Interviewer: How does a nanobody grip a site that mixes aromatic and methionine side chains with charges and backbone groups seeking hydrogen bonds? That is the problem posed by a DUF192 domain-containing protein from Betaproteobacteria.

The target is: MRNSSVLRGLFVAALVWASPAVPACAQELKTVELGIAGHRLVAEVAATQATRTTGLMNRFSLKPDHGMLFVFPEEQPMAFWMHNTYVPLSIAFIAADGHILNIEDMAPLTESTHPSRGQALYALEMKKGWFAERGISAGAQIEGIDKAPKARE

The starting nanobody is: EVQLLESGGGEVQPGGSLRLSCAASGFTISDYHMSWYRQAPGKQREWVSVIFIDGLTLYAESVKGRFTISRDNAKNTLYLQMSSLRAEDTAVYYCVRIRRGIRYLTRDTPDYWGQGTLVTVKP

Here is the predicted structure of the unmutated complex.
């Protein structure tokens, strides 16, 4: 009779299902769609200390109109640099109300610092030149930023 | 053994000046971004000023124009010159080292903290 074989098959399937659910190092970041001055982009959201620390380090390219949105727990002055970051980037520092404070161009693999001009809650990294090519500058409002996940520590 | 030893705190009248010092040992300060943080009673620790490896300095808006961060690499010592002090500047001030391998500076980036030195601005 094959009754015990069928029962064991069902138990094995249930047991196997429980173990390998979450390889944390392979988890893709959530994305958010943002709009700035009629231009759309898709940003990976770095809302934890671990994901913000990694950022775009060791990336060698970005998809067109793709970037990374860093989300911090509170408004504060901040500065960025290009440690282990190969893609040339522009960074927009963004206040809690969603307006751009300033934009800085950042050369790959440099330790030169790029400060926010004021209290920022977000930083948006795009390929170098993305903002300037679209006429985007300080004061521009980011649409959709309120839909980004809040910072989690 | 990394150590950060602050000194120079004390009581001062409004409008007065103090210079804080931080003697570092166990590492070379010119190899790191170095910073001053403070914690006022009942508040979170907050960033005050930073001096980067390349010598660029940044200041929190609340202290800009009144505080000057500097370092003496030969003495392995970090400084904070404070002037035009206000009651709101009353806090424990911390010398901190910023971890390497990170791309940004915020409240949560330090990897070593000094013990702190108390600055009291009397009303």

Designer: It has to cover greasy surface while satisfying the polar groups it buries. Every structure and outcome here is computed, with no binding measured. Numbering runs sequentially along each chain, without an antibody scheme, and each mutant is compared with the baseline, the best design so far.

Interviewer: Does R to L at position 107 make a better binder?

Designer: Yes, in the prediction, and it becomes the baseline. This CDR3 residue gives up a salt bridge to target E74 but keeps its packing and backbone hydrogen bond with target Q76. Leucine may suit that packing better than a flexible, charged side chain.

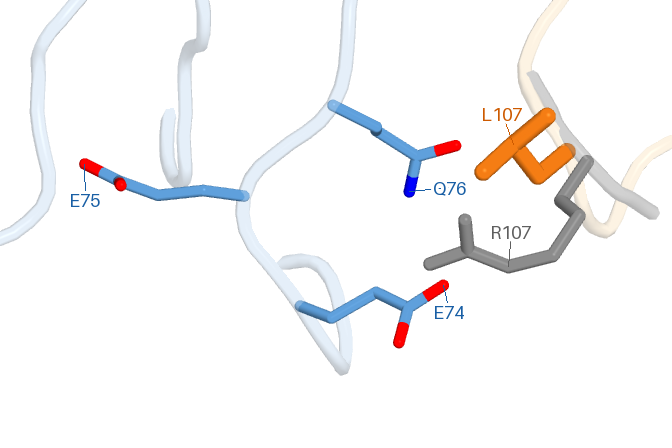
R to L at position 107, with the old side chain gray, the new orange, and target E74, E75 and Q76 blue. Dashes in these pictures mark polar contacts in a single prediction; the text goes by what most predictions agree on, which may be fewer bonds.

Interviewer: Can you tell me whether G to L at position 101 damages the interface?

Designer: Yes, predicted binding suffers badly. The CDR3 glycine only grazes target T53 and M57, and the mutant has no reliable placement. This version of the loop may need glycine's small size or flexibility.

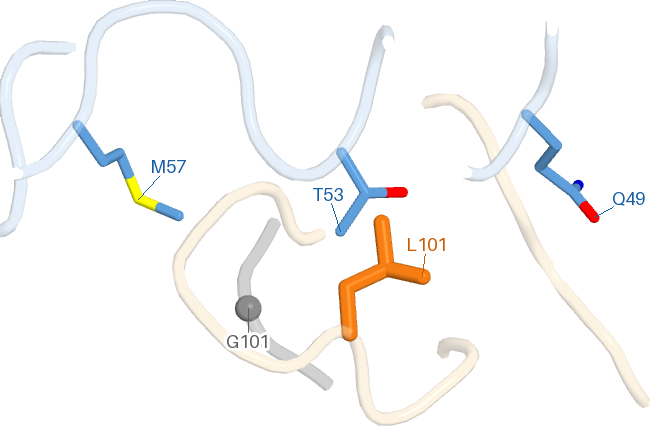
G to L at position 101, overlaid on the baseline pose near target Q49, T53 and M57.

Interviewer: True or false: Y to F at position 59 boosts affinity.

Designer: False; predicted affinity goes down. This CDR2 residue loses its backbone hydrogen bond to target T113, and binder D108 ends up near the similarly charged target E153. Removing the hydroxyl may shift the pose indirectly.

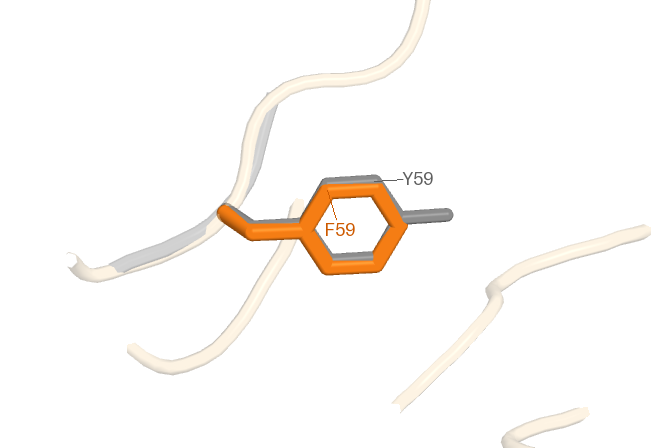
Y to F at position 59, with the old binder overlaid on the new pose.

Interviewer: Claim: L to Y at position 58 beats the baseline. Agree or disagree?

Designer: Disagree; it is predicted to bind worse. In CDR2, leucine rests against target W81, E111 and T113, whereas tyrosine merely brushes target S112 and T113. The rigid ring probably fits less well.

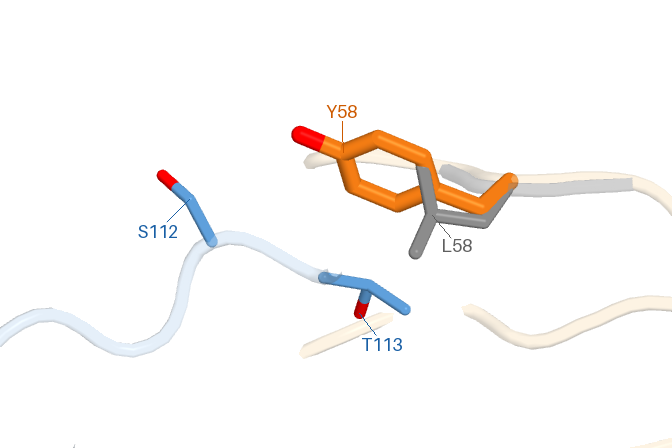
L to Y at position 58 near target S112 and T113, with the old binder overlaid on the new pose.

Interviewer: Describe the effect of F to L at position 52 with L to R at position 107.

Designer: Predicted affinity falls. Either CDR2 side chain at 52 touches target W81. Arginine regains target E74 and bonds to the target's E75 backbone, but binder D108 approaches target E153. Undoing the earlier gain could explain the drop, leaving the effect at 52 uncertain.

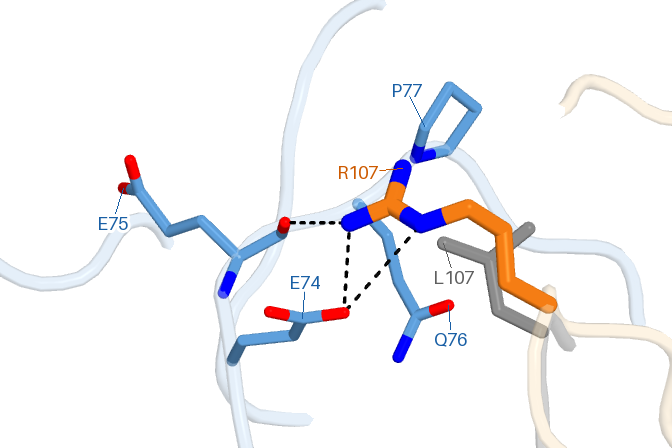
L to R at position 107 beside target E74, E75, Q76 and P77.

Interviewer: Does T to R at position 106 improve the binder?

Designer: No, it is predicted to be far worse. Both CDR3 side chains lie against target F72, Q76 and M78, and arginine adds a hydrogen bond to the target's E74 backbone. The contacts don't explain the loss, though placing a large charged group on greasy surface may be costly.

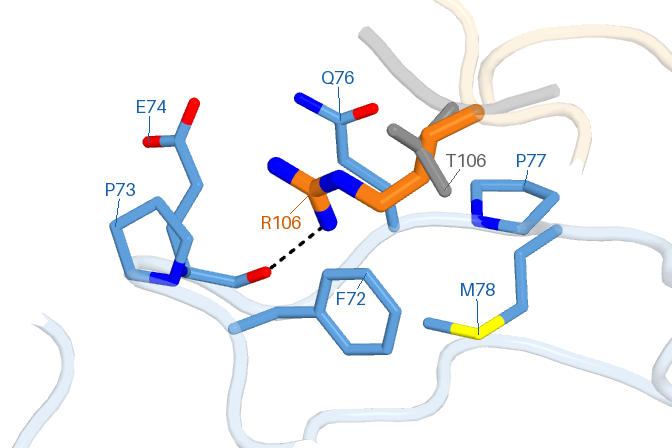
T to R at position 106 among target F72, E74, Q76 and M78.

Interviewer: Can you say whether D to E at position 54 with T to M at position 106 harms the interface?

Designer: Yes, modelled binding suffers greatly. Beforehand, D54 in CDR2 skims target H83 and binder T106 meets target F72, Q76 and M78; afterward, no dependable pose emerges. Both replacements at 106 are longer than threonine, suggesting limited room, but either mutation could be responsible here.

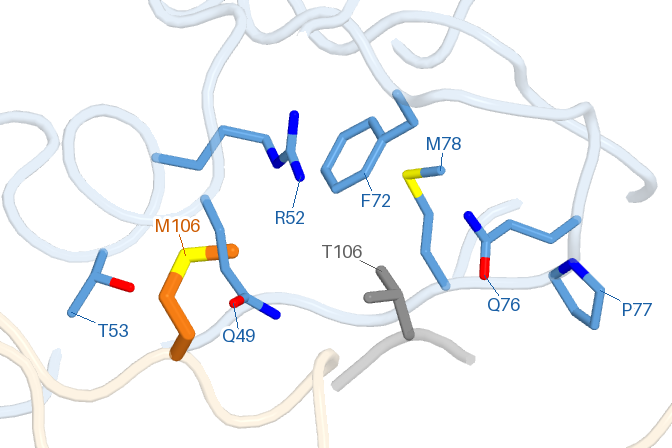
T to M at position 106, overlaid on the baseline pose near target F72, Q76 and M78.

Interviewer: True or false: Y to I at position 104 raises affinity.

Designer: False; computed affinity drops. Both CDR3 residues contact target R52, F72 and F80, but a ring probably suits these flat side chains better. CDR2 also rearranges: binder I53 replaces F52 against target W81, and binder D54 bonds to target T113.

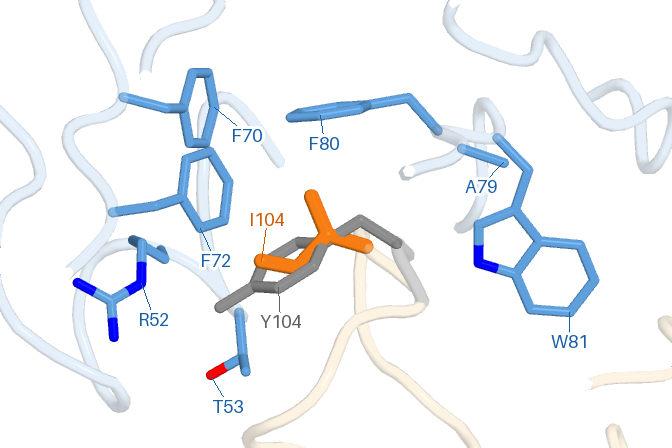
Y to I at position 104 beside target R52, F72 and F80.

Interviewer: Claim: L to H at position 56 with D to S at position 108 improves on the baseline. Agreed?

Designer: No; predicted binding is weaker. The CDR2 position loses its packing against target E111. In CDR3, serine just grazes target Q76, where aspartate had a salt bridge to target R52 and a backbone hydrogen bond to target Q49. Either loss could matter.

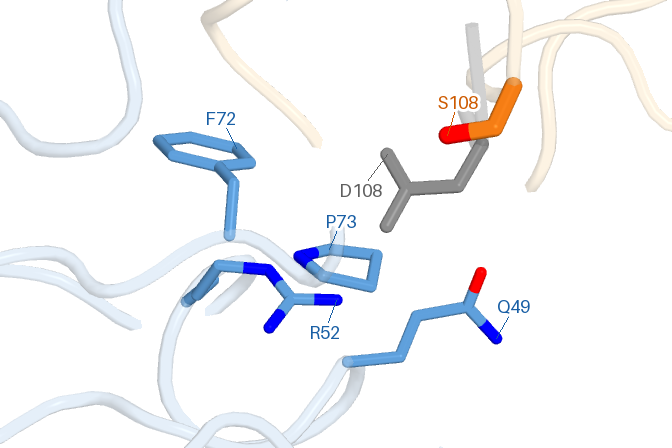
D to S at position 108 near target Q49, R52 and F72.

Interviewer: Describe what follows from G to L at position 101 with L to W at position 105.

Designer: Predicted affinity rises sharply, and both CDR3 mutations enter the baseline. Binder L101 now leans on target H83. Tryptophan keeps leucine's backbone pairing with target A79 and contact with target W81, while also covering target P77 and M78. In CDR2, D54 bonds to target T113 and L56 reaches target P115, though F52 leaves target W81. Since L101 alone fares badly, the broad ring may settle the loop in a way that accommodates it. No mutant shows W105 alone.

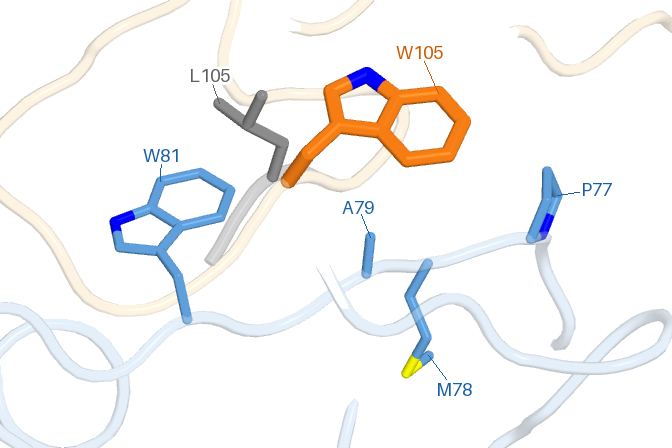
L to W at position 105 with target P77, M78, A79 and W81.

Interviewer: Do R to K at position 103 and Y to A at position 104 make a better binder?

Designer: No, a worse one, as modelled. In CDR3, lysine keeps the salt bridge to target E125 and bonds to target W81, and finds new contacts, but loses target T85. Alanine retains target F80 while giving up target R52, T53 and F72. Binder W105 and T106 shed some packing too. The two mutations' effects can't be separated.

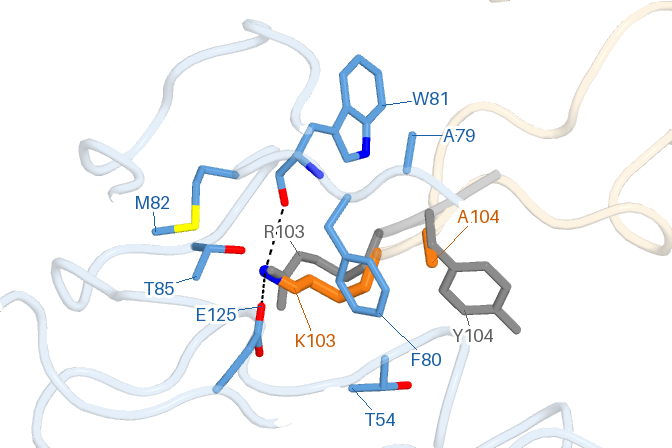
R to K at position 103 and Y to A at position 104 near target F80, W81, T85 and E125.

Interviewer: Would R to D at position 99 damage the interface?

Designer: No, binding is expected to hold, and the baseline stays. This CDR3 arginine only brushes target Q49, T53 and W81, and aspartate only the last, perhaps explaining why charge reversal is tolerated. Binder R100 gains a backbone hydrogen bond to target W81 as binder L101 leaves target H83.

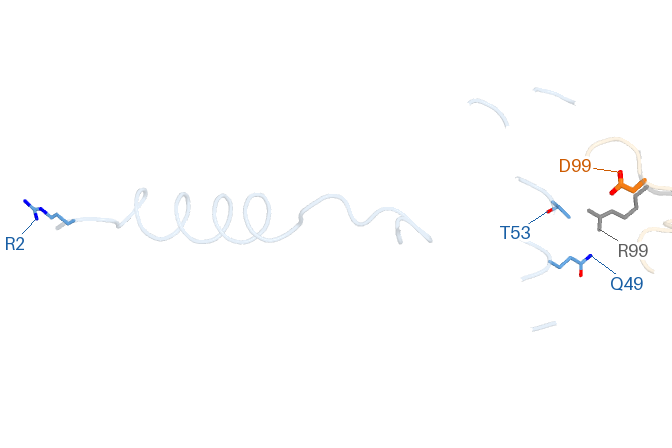
R to D at position 99 near target R2, Q49 and T53.

Interviewer: True or false: L to I at position 58 strengthens binding.

Designer: False; predicted affinity stays about level, so leucine remains. Isoleucine touches target P115 more lightly, but its similar size and greasiness seem sufficient in this part of CDR2.

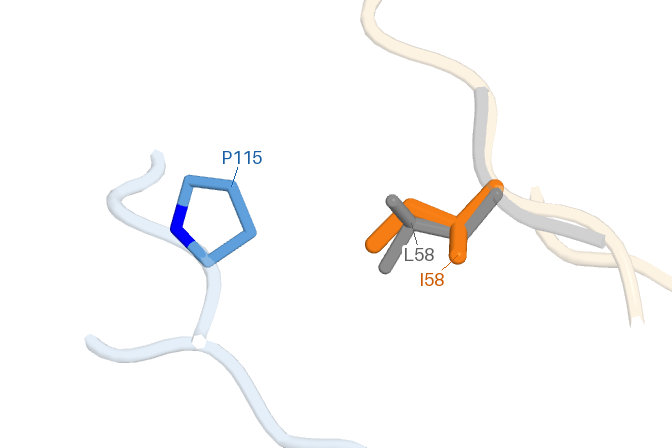
L to I at position 58 beside target P115.

Interviewer: Claim: D to G at position 54 outdoes the baseline. Agree or disagree?

Designer: Disagree; it binds worse in the prediction. The CDR2 aspartate hydrogen bonds to both backbone and side chain of target T113. Glycine makes no lasting contact, and binder R100 loses its salt bridge to target E111, so aspartate may steady this whole edge.

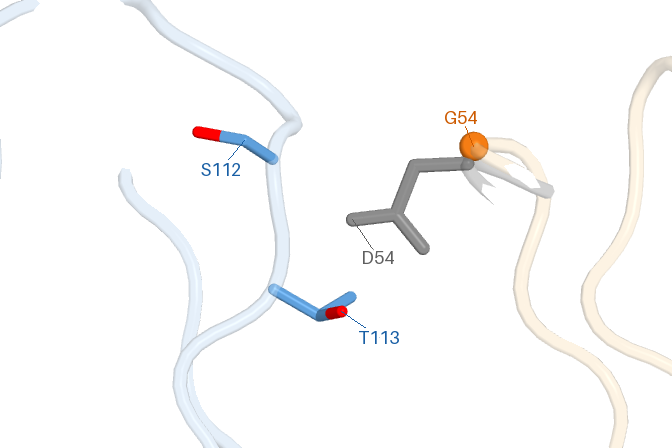
D to G at position 54 beside target S112 and T113.

Interviewer: Describe the change from Y to N at position 32.

Designer: Predicted affinity rises, and the mutation is kept. Neither CDR1 residue holds a contact with the target, so there is no direct explanation. Binder R100 gains a backbone hydrogen bond to target W81, hinting at an effect on CDR3, although that bond also appears with D99 without benefit.

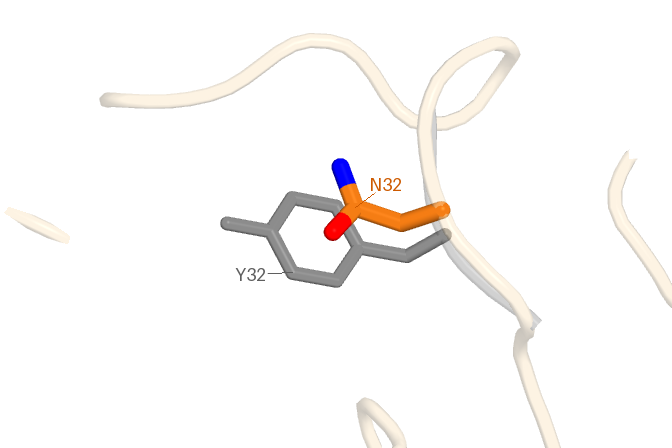
Y to N at position 32 of the binder.

Interviewer: Do F to Y at position 52 and R to N at position 103 improve the binder?

Designer: No, it is predicted to be far worse, with no trustworthy pose. In the baseline, F52 in CDR2 rests on target A79 and T113, while R103 in CDR3 engages target M57, W81, T85 and E125. Short, neutral asparagine cannot replace that salt bridge, though the added hydroxyl at 52 may also hurt.

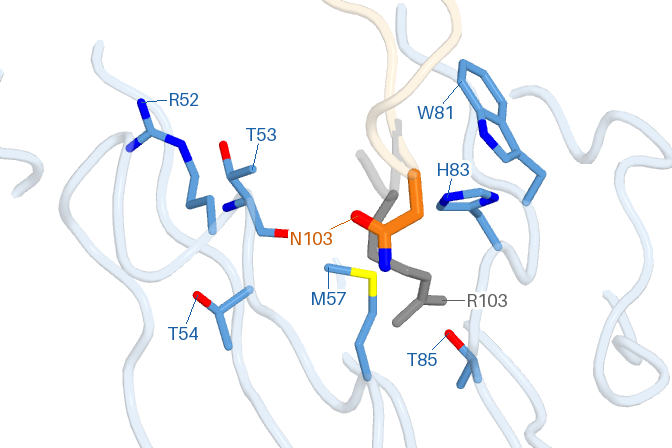
R to N at position 103 near target M57, W81, H83 and T85.

Interviewer: Which design comes out best overall?

Designer: The one carrying N32, L101, W105 and L107. It is predicted to bind far better than the start, with a confidently modelled interface.

Its sequence is: EVQLLESGGGEVQPGGSLRLSCAASGFTISDNHMSWYRQAPGKQREWVSVIFIDGLTLYAESVKGRFTISRDNAKNTLYLQMSSLRAEDTAVYYCVRIRRLIRYWTLDTPDYWGQGTLVTVKP

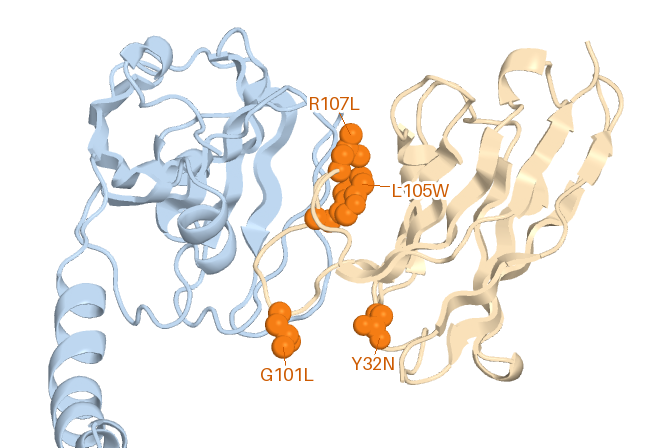
The final complex, with the target pale blue, the binder pale orange, and side chains differing from the start as orange spheres.

Interviewer: What does this target want from a binder?

Designer: The predictions favor a CDR3 that pairs its backbone with target A79 and W81. Along that loop, they favor arginine at 103 reaching target E125 and T85, an aromatic ring at 104, tryptophan at 105 together with leucine at 101, compact threonine at 106, and leucine over arginine at 107. Elsewhere in the binder, they favor aspartate at 54 bonding to target T113, an aliphatic residue at 58, tyrosine at 59 and asparagine at 32.

They argue against long side chains at 106, tyrosine at 58, and leucine at 101 without W105. Replacing binder F52, L56 or D108 looks risky, though that evidence comes only from paired mutations.